User: How does a small helical binder grip a surface made mostly of loops, where exposed hydrophobic side chains lie among charges of both signs? The target is a pentapeptide repeat-containing protein from Bacillota, possibly one domain of it, and the binder has 63 residues.

Target: MIIIKSNANHPIEINLDTLEKANLNNMNLHRALLSKANLRGASLIKADLRSAELEGADLSYTNLTEAELMVAYACGANLMFANLIHSKLNGTDLRDANLLNADLTGADVWNANFQRAKLQGAIMRCNRLSEANLKGAFYDDSTEWPDDFDPLERGAQKIG

Starting binder: MSEREKILEEAEEDVQEILRILEDRFDEVSDNSDEYEEEAKELLEAIRAFREIRREIRKLRAQ

Predicted complex (target, then binder):
Amino acid sequence: MIIIKSNANHPIEINLDTLEKANLNNMNLHRALLSKANLRGASLIKADLRSAELEGADLSYTNLTEAELMVAYACGANLMFANLIHSKLNGTDLRDANLLNADLTGADVWNANFQRAKLQGAIMRCNRLSEANLKGAFYDDSTEWPDDFDPLERGAQKIG
Amino acid sequence: MSEREKILEEAEEDVQEILRILEDRFDEVSDNSDEYEEEAKELLEAIRAFREIRREIRKLRAQ
């Protein structure tokens, strides 16, 4: 049994031995304390991660389709190969996050903070990207952008 | 527990409560009716500021 502490006053009890590759779909993880947690390969479809603490968490290869990540604190989180299709990233703090080859198609990134994030290979065909902070973010020729979007004009840096 | 540890613990709890209030209001307004856009941006600025304060308190408590 895993117990996840939360800033919402009640621990979240999960009857699992590990969060790696766990099925956490639809779970209420609001304000969960998951910094540096190993969530690699977990399914988090439609999970509620609003205001969760995810600094340095391993979210690589996760399925976060339609997950709610509004105002989550995910600085330095590893999201490589994560599926974020149609997720809500409003105000999410992703500074220094690793988003290599992540798929953000249809996500809402209103006022998300991607400063210095690694976006190489990411699919950034998301909504309201013009209102996100891309200063210092890294991208390459494989990164996919919305039509008529210029990442250099927004302060992102092309590598290679 | 030392007096310093009690003060820092209480300070972190107070900042957590402030953050909870701000984050709850942001959740209410962040789905983006045009009526609340400016409030949502102000809330986000405040949330980020208090998170930096919380980070500093946590550093002091770890010493």

Model: It has to cover the nonpolar patches while giving nearby polar groups a partner or access to water. At the start, the binder's first helix meets target R31, R50 and V71, while its second runs past target W110, Y73 and E53. All structures and binding effects here are computed, and none has been checked by experiment. Each step edits the parent, the best design up to that point, and is compared with it.

User: What do R51K and E52T do together?

Model: Predicted binding is reduced. In the parent's second helix, R51 hydrogen-bonds to the backbone of target V71 and lies against target Y73, while E52 forms a salt bridge with target R95. The variant cannot be placed reliably, so its contacts are unknown, and neither edit can be singled out.

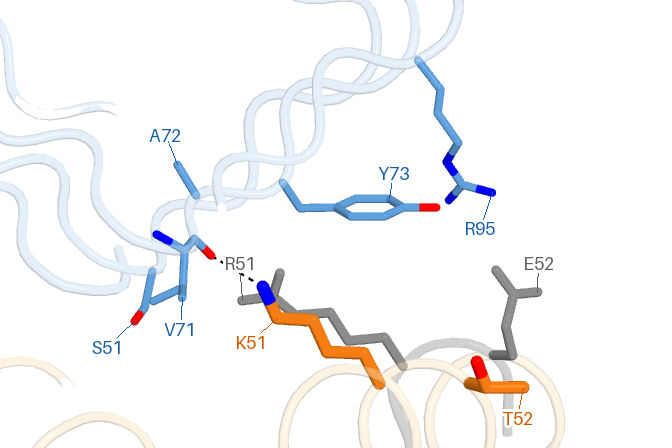
R51K and E52T near target V71, Y73 and R95, with old side chains gray, new ones orange and target residues blue. Here and below, any dashes link polar atoms that lie close in one sampled model; the text goes by what most predictions agree on, which may be fewer bonds.

User: And Q16E with D24N, in the first helix?

Model: Predicted binding is essentially unchanged, so the parent stays. Binder E16 keeps the hydrogen bond to target N7 but brings a negative charge near target E53. Binder N24 trades a salt bridge with target R31 for a hydrogen bond. Both contacts survive in some form, which may explain the tolerance.

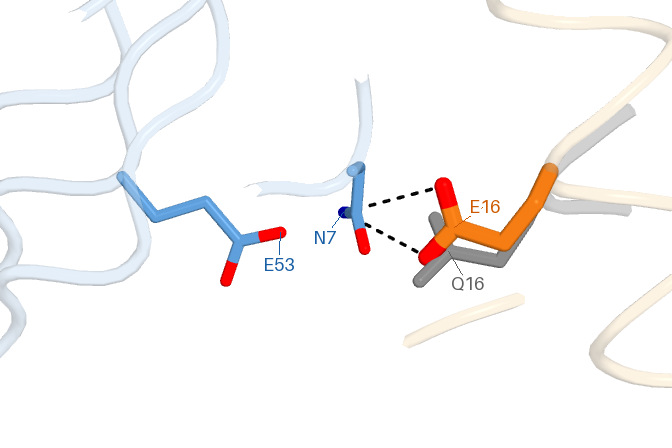
Q16E with target N7 and E53.

User: What about S30T?

Model: It leaves predicted affinity about the same and is not kept. At the end of the binder's first helix, serine only grazes target M70, N90 and R128, and threonine only grazes target W110. The salt bridge from binder D31 to target K88 also disappears, at no evident cost.

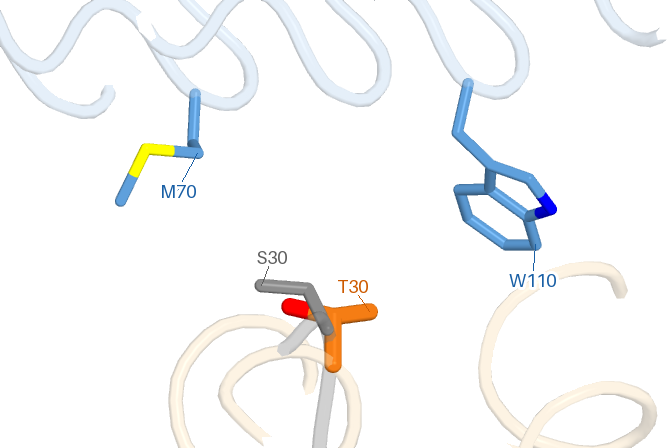
S30T with target M70 and W110.

User: How do A40F and R58L fare?

Model: The pair is computed to be unfavorable. Binder F40 rests against target W110, as alanine already does, while L58 gives up the arginine's salt bridge to target E53. The lost charge pair is a plausible cause, though the bulkier ring could contribute.

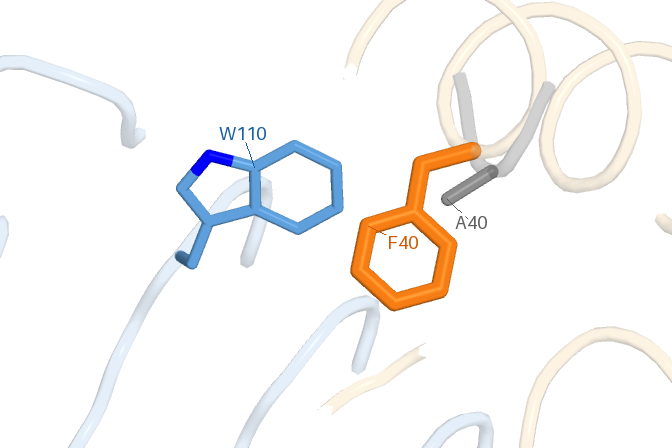
A40F beside target W110.

User: What if D31K reverses a charge in the binder's loop?

Model: Predicted binding is about unchanged, and the parent stays. The aspartate pairs with target K88, whereas the lysine finds no lasting partner. That bridge seems to add little, perhaps because water competes well for charges on a loop.

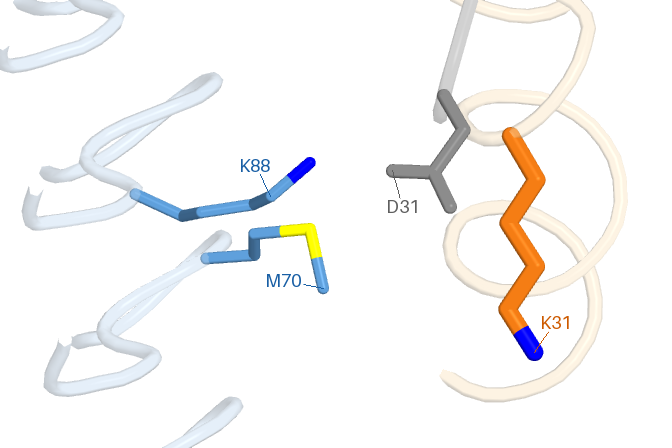
D31K with target M70 and K88.

User: And D31I combined with I47Y?

Model: Predicted affinity is much lower. The edits replace the binder's partners for target K88 and V71, and the variant has no dependable bound arrangement. Since losing the K88 bridge is tolerated elsewhere, suspicion falls on the bulky tyrosine, but an isoleucine could also disturb the loop.

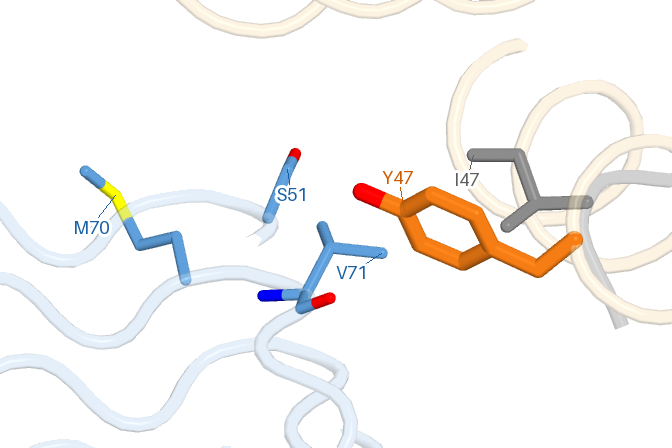
I47Y laid onto the parent's pose, near target S51, M70 and V71.

User: What does E12L do?

Model: It is computed to be strongly unfavorable. Binder E12, in the first helix, has no persistent contact with the target, yet the leucine variant cannot be docked with confidence. The contacts do not explain this result.

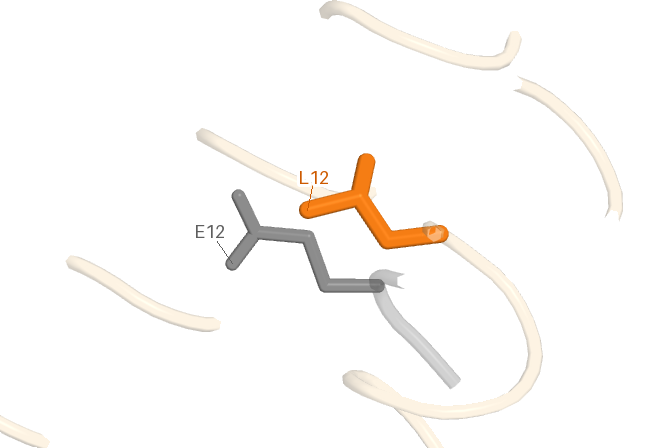
E12L laid onto the parent's pose, with no target residue close enough to draw.

User: What about S30I with S33L?

Model: Predicted binding is improved, and this becomes the parent. The binder's two serines, on either side of its loop, hardly engage the target. Now I30 nestles against target N90 and W110, and L33 also meets W110. Larger aliphatic groups probably shield the indole ring from water, though this step cannot divide the credit.

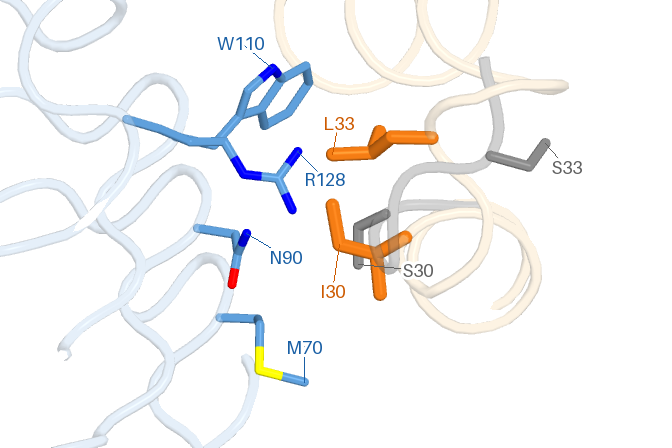
S30I and S33L with target M70, N90, W110 and R128.

User: How do D27E and R48K compare with that parent?

Model: They lower predicted affinity and are dropped. Binder E27 keeps the salt bridge to target R50 and adds hydrogen bonds to target H30 and S51. However, binder K48 loses the arginine's hydrogen bond to the backbone of target N111, and binder I47 and R51 lose their packing against target V71. The new bonds apparently do not make up for a loosened second helix.

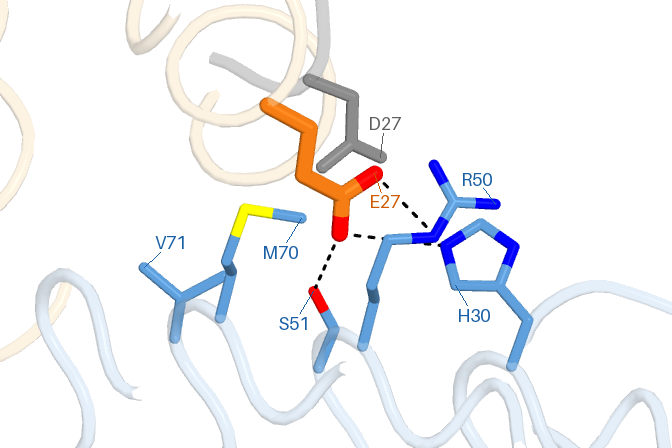
D27E with target H30, R50, S51, M70 and V71.

User: And F26I, in the first helix?

Model: This edit is computed to be favorable and is carried forward. The phenylalanine touches target V71 and W110, while the isoleucine keeps only V71. Binder E23 and D27 gain polar contacts with target R31, and D27 with target H30, as binder R20 lets go of R31. The smaller side chain may let the helix settle differently against the target.

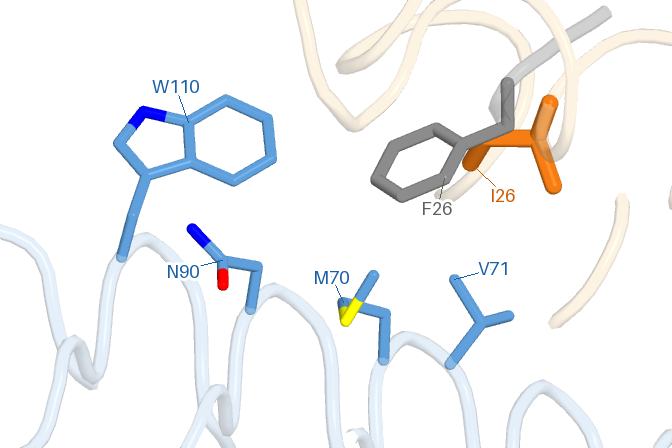
F26I with target M70, V71, N90 and W110.

User: What happens with R54S?

Model: Predicted binding is reduced. Binder R54, late in the second helix, forms a salt bridge with target E53, and serine has neither the reach nor the charge to replace it. Some contacts with target R31 and N111 also disappear, so the arginine may help hold the wider interface in register.

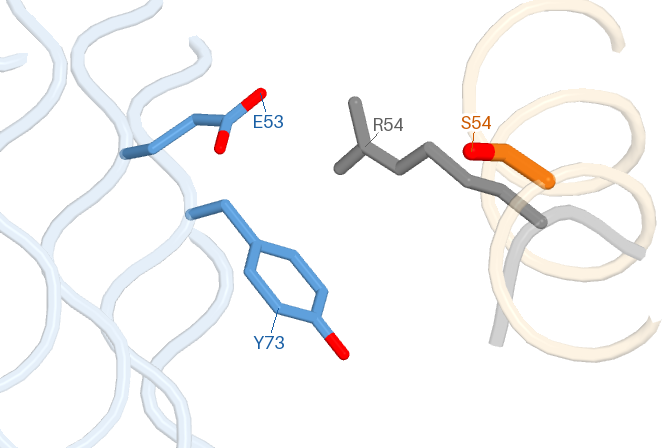
R54S with target E53 and Y73.

User: What about I30T?

Model: Predicted affinity is far lower. Binder I30 fits against target M70, N90 and W110 in this parent, while threonine merely brushes M70. Both side chains are branched, so size and nonpolar surface are the likely difference. That fits S30T, which swaps one small polar residue for another to little effect.

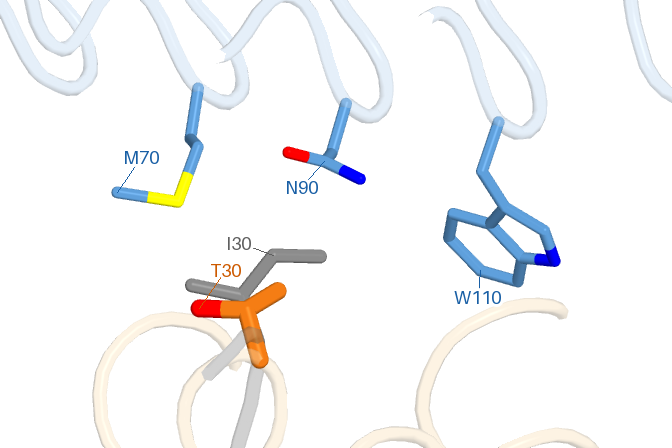
I30T with target M70, N90 and W110.

User: And E37D with L44M, in the second helix?

Model: Together they are computed to be unfavorable. Binder E37 hydrogen-bonds to target W110 and lies along it, but the shorter aspartate scarcely reaches. Binder M44 retains the leucine's contacts with target G91 and N111 and extends to V71 and W110. Meanwhile, binder I30 loses target N90 and W110, so the methionine may be crowding its neighbors, although the edits are not separated.

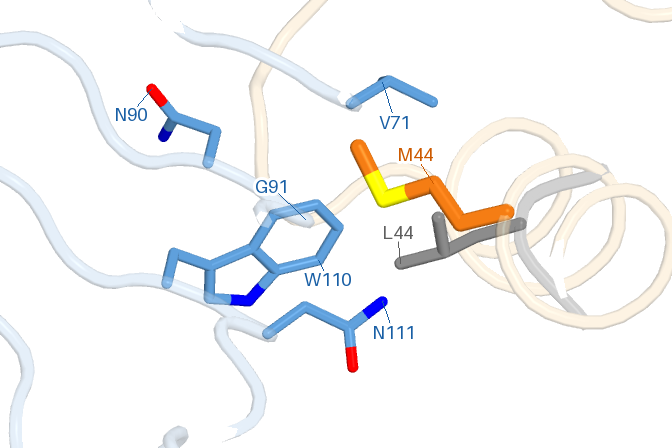
L44M with target V71, N90, G91, W110 and N111.

User: What does E37F do by itself?

Model: It reduces predicted binding. Phenylalanine still contacts target W110 and removes a negative charge near target E131, but it cannot form the glutamate's hydrogen bond. A long, flexible polar side chain seems to suit this spot better than a rigid ring, despite the neighboring acid.

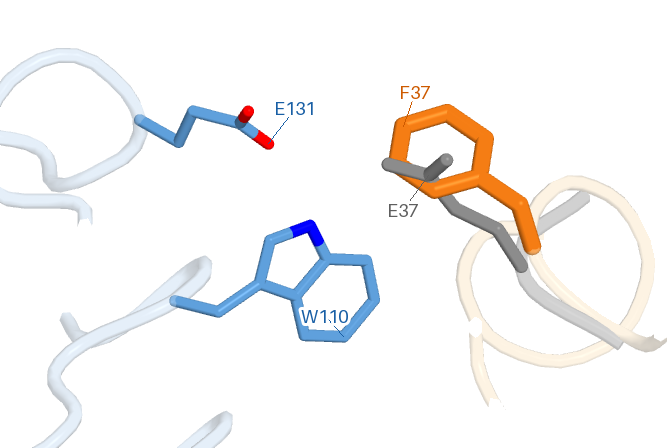
E37F with target W110 and E131.

User: How about R20Y with R48K?

Model: Predicted binding is sharply reduced. Binder R20 only skims target R31, whereas Y20 rests against target N7 and hydrogen-bonds to it. Binder K48 loses the arginine's hydrogen bonds to target N111 and just brushes N113 and Q115. Both steps containing R48K fare poorly, which suggests that the guanidinium group matters, but the edit never appears alone.

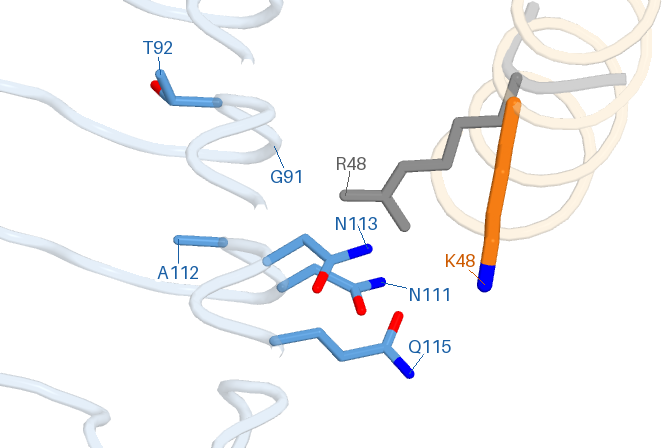
R48K with target G91, T92, N111, A112, N113 and Q115.

User: And A40V?

Model: Predicted affinity is about the same, so alanine stays. Valine sits against target W110 too, but binder I30 loses its contact with that ring and binder E37 loses its hydrogen bond. The added bulk may simply displace other contacts, and that hydrogen bond is evidently not the whole explanation for position 37.

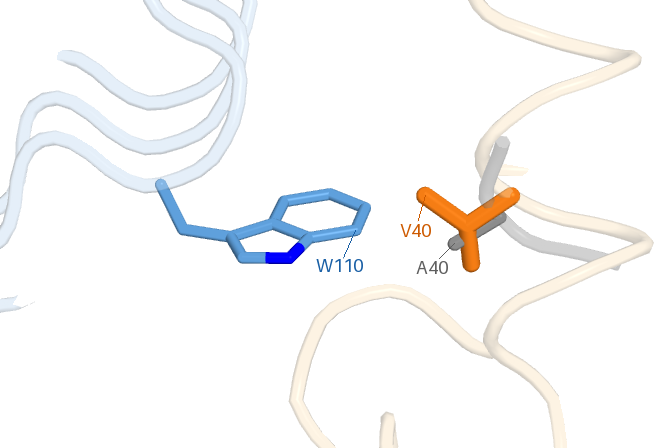
A40V beside target W110.

User: What does R51A do?

Model: Predicted affinity is higher, making this the new parent. Binder A51 gives up the hydrogen bond to the backbone of target V71 but still touches target Y73. Binder E23 gains a hydrogen bond to Y73, and binder R20 regains the backbone of target R31, while some other contacts with R31 and N111 go. Removing a long side chain may give Y73 room to pair with E23. In hindsight, losing the V71 hydrogen bond is unlikely to explain the result of R51K with E52T.

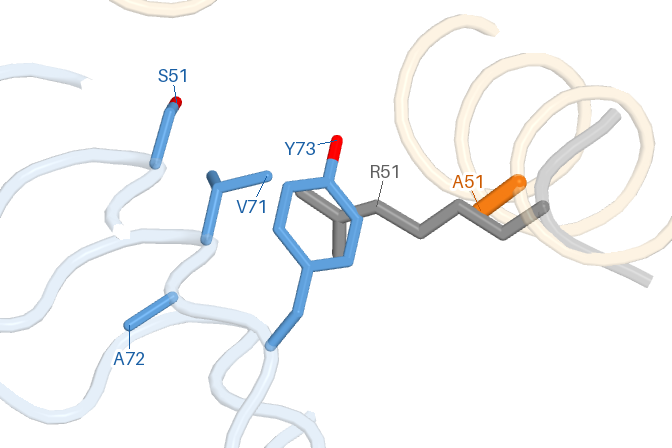
R51A with target S51, V71, A72 and Y73.

User: Which design comes out best overall?

Model: The one carrying F26I, S30I, S33L and R51A. Its predicted binding is greatly improved over the start, and its interface is modeled with confidence.

Final binder: MSEREKILEEAEEDVQEILRILEDRIDEVIDNLDEYEEEAKELLEAIRAFAEIRREIRKLRAQ

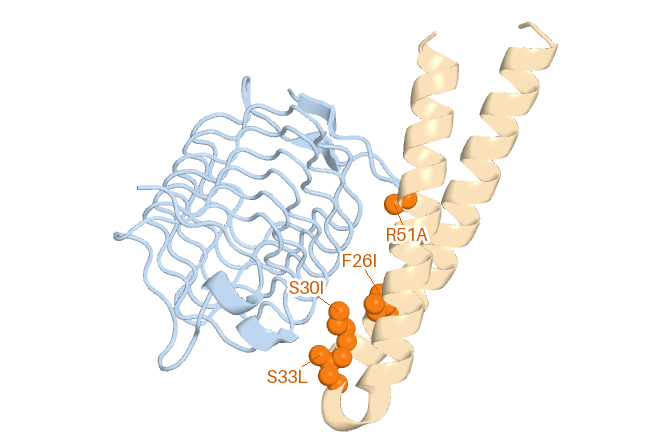
The whole final complex, with the target pale blue, the binder pale orange and side chains that differ from the start as orange spheres.

User: So what does this target want from a binder?

Model: The predictions favor well-fitted aliphatic side chains over target M70, V71, N90 and W110. The clearest cases are isoleucines at binder positions 26 and 30, accompanied by L33, L44 and I47, whose separate contributions are unresolved. Alanine or valine serves at binder position 40, and alanine is preferred to arginine at 51, against target Y73.

Around that core, they favor binder R54 paired with target E53 and binder E37 beside target W110. With less direct evidence, they support keeping binder R48 at the target's N111 backbone, R58 at E53 and E52 at R95. Binder E23, D24 and D27 complement target R31 and R50, while the bridge to target K88 appears dispensable.

The predictions argue against a small polar residue at binder position 30, serine at 54, leucine at 12 and phenylalanine at 26 or 37. Extra bulk or an extra hydrogen bond is no assurance of better predicted binding, especially when neighboring contacts are lost along the way.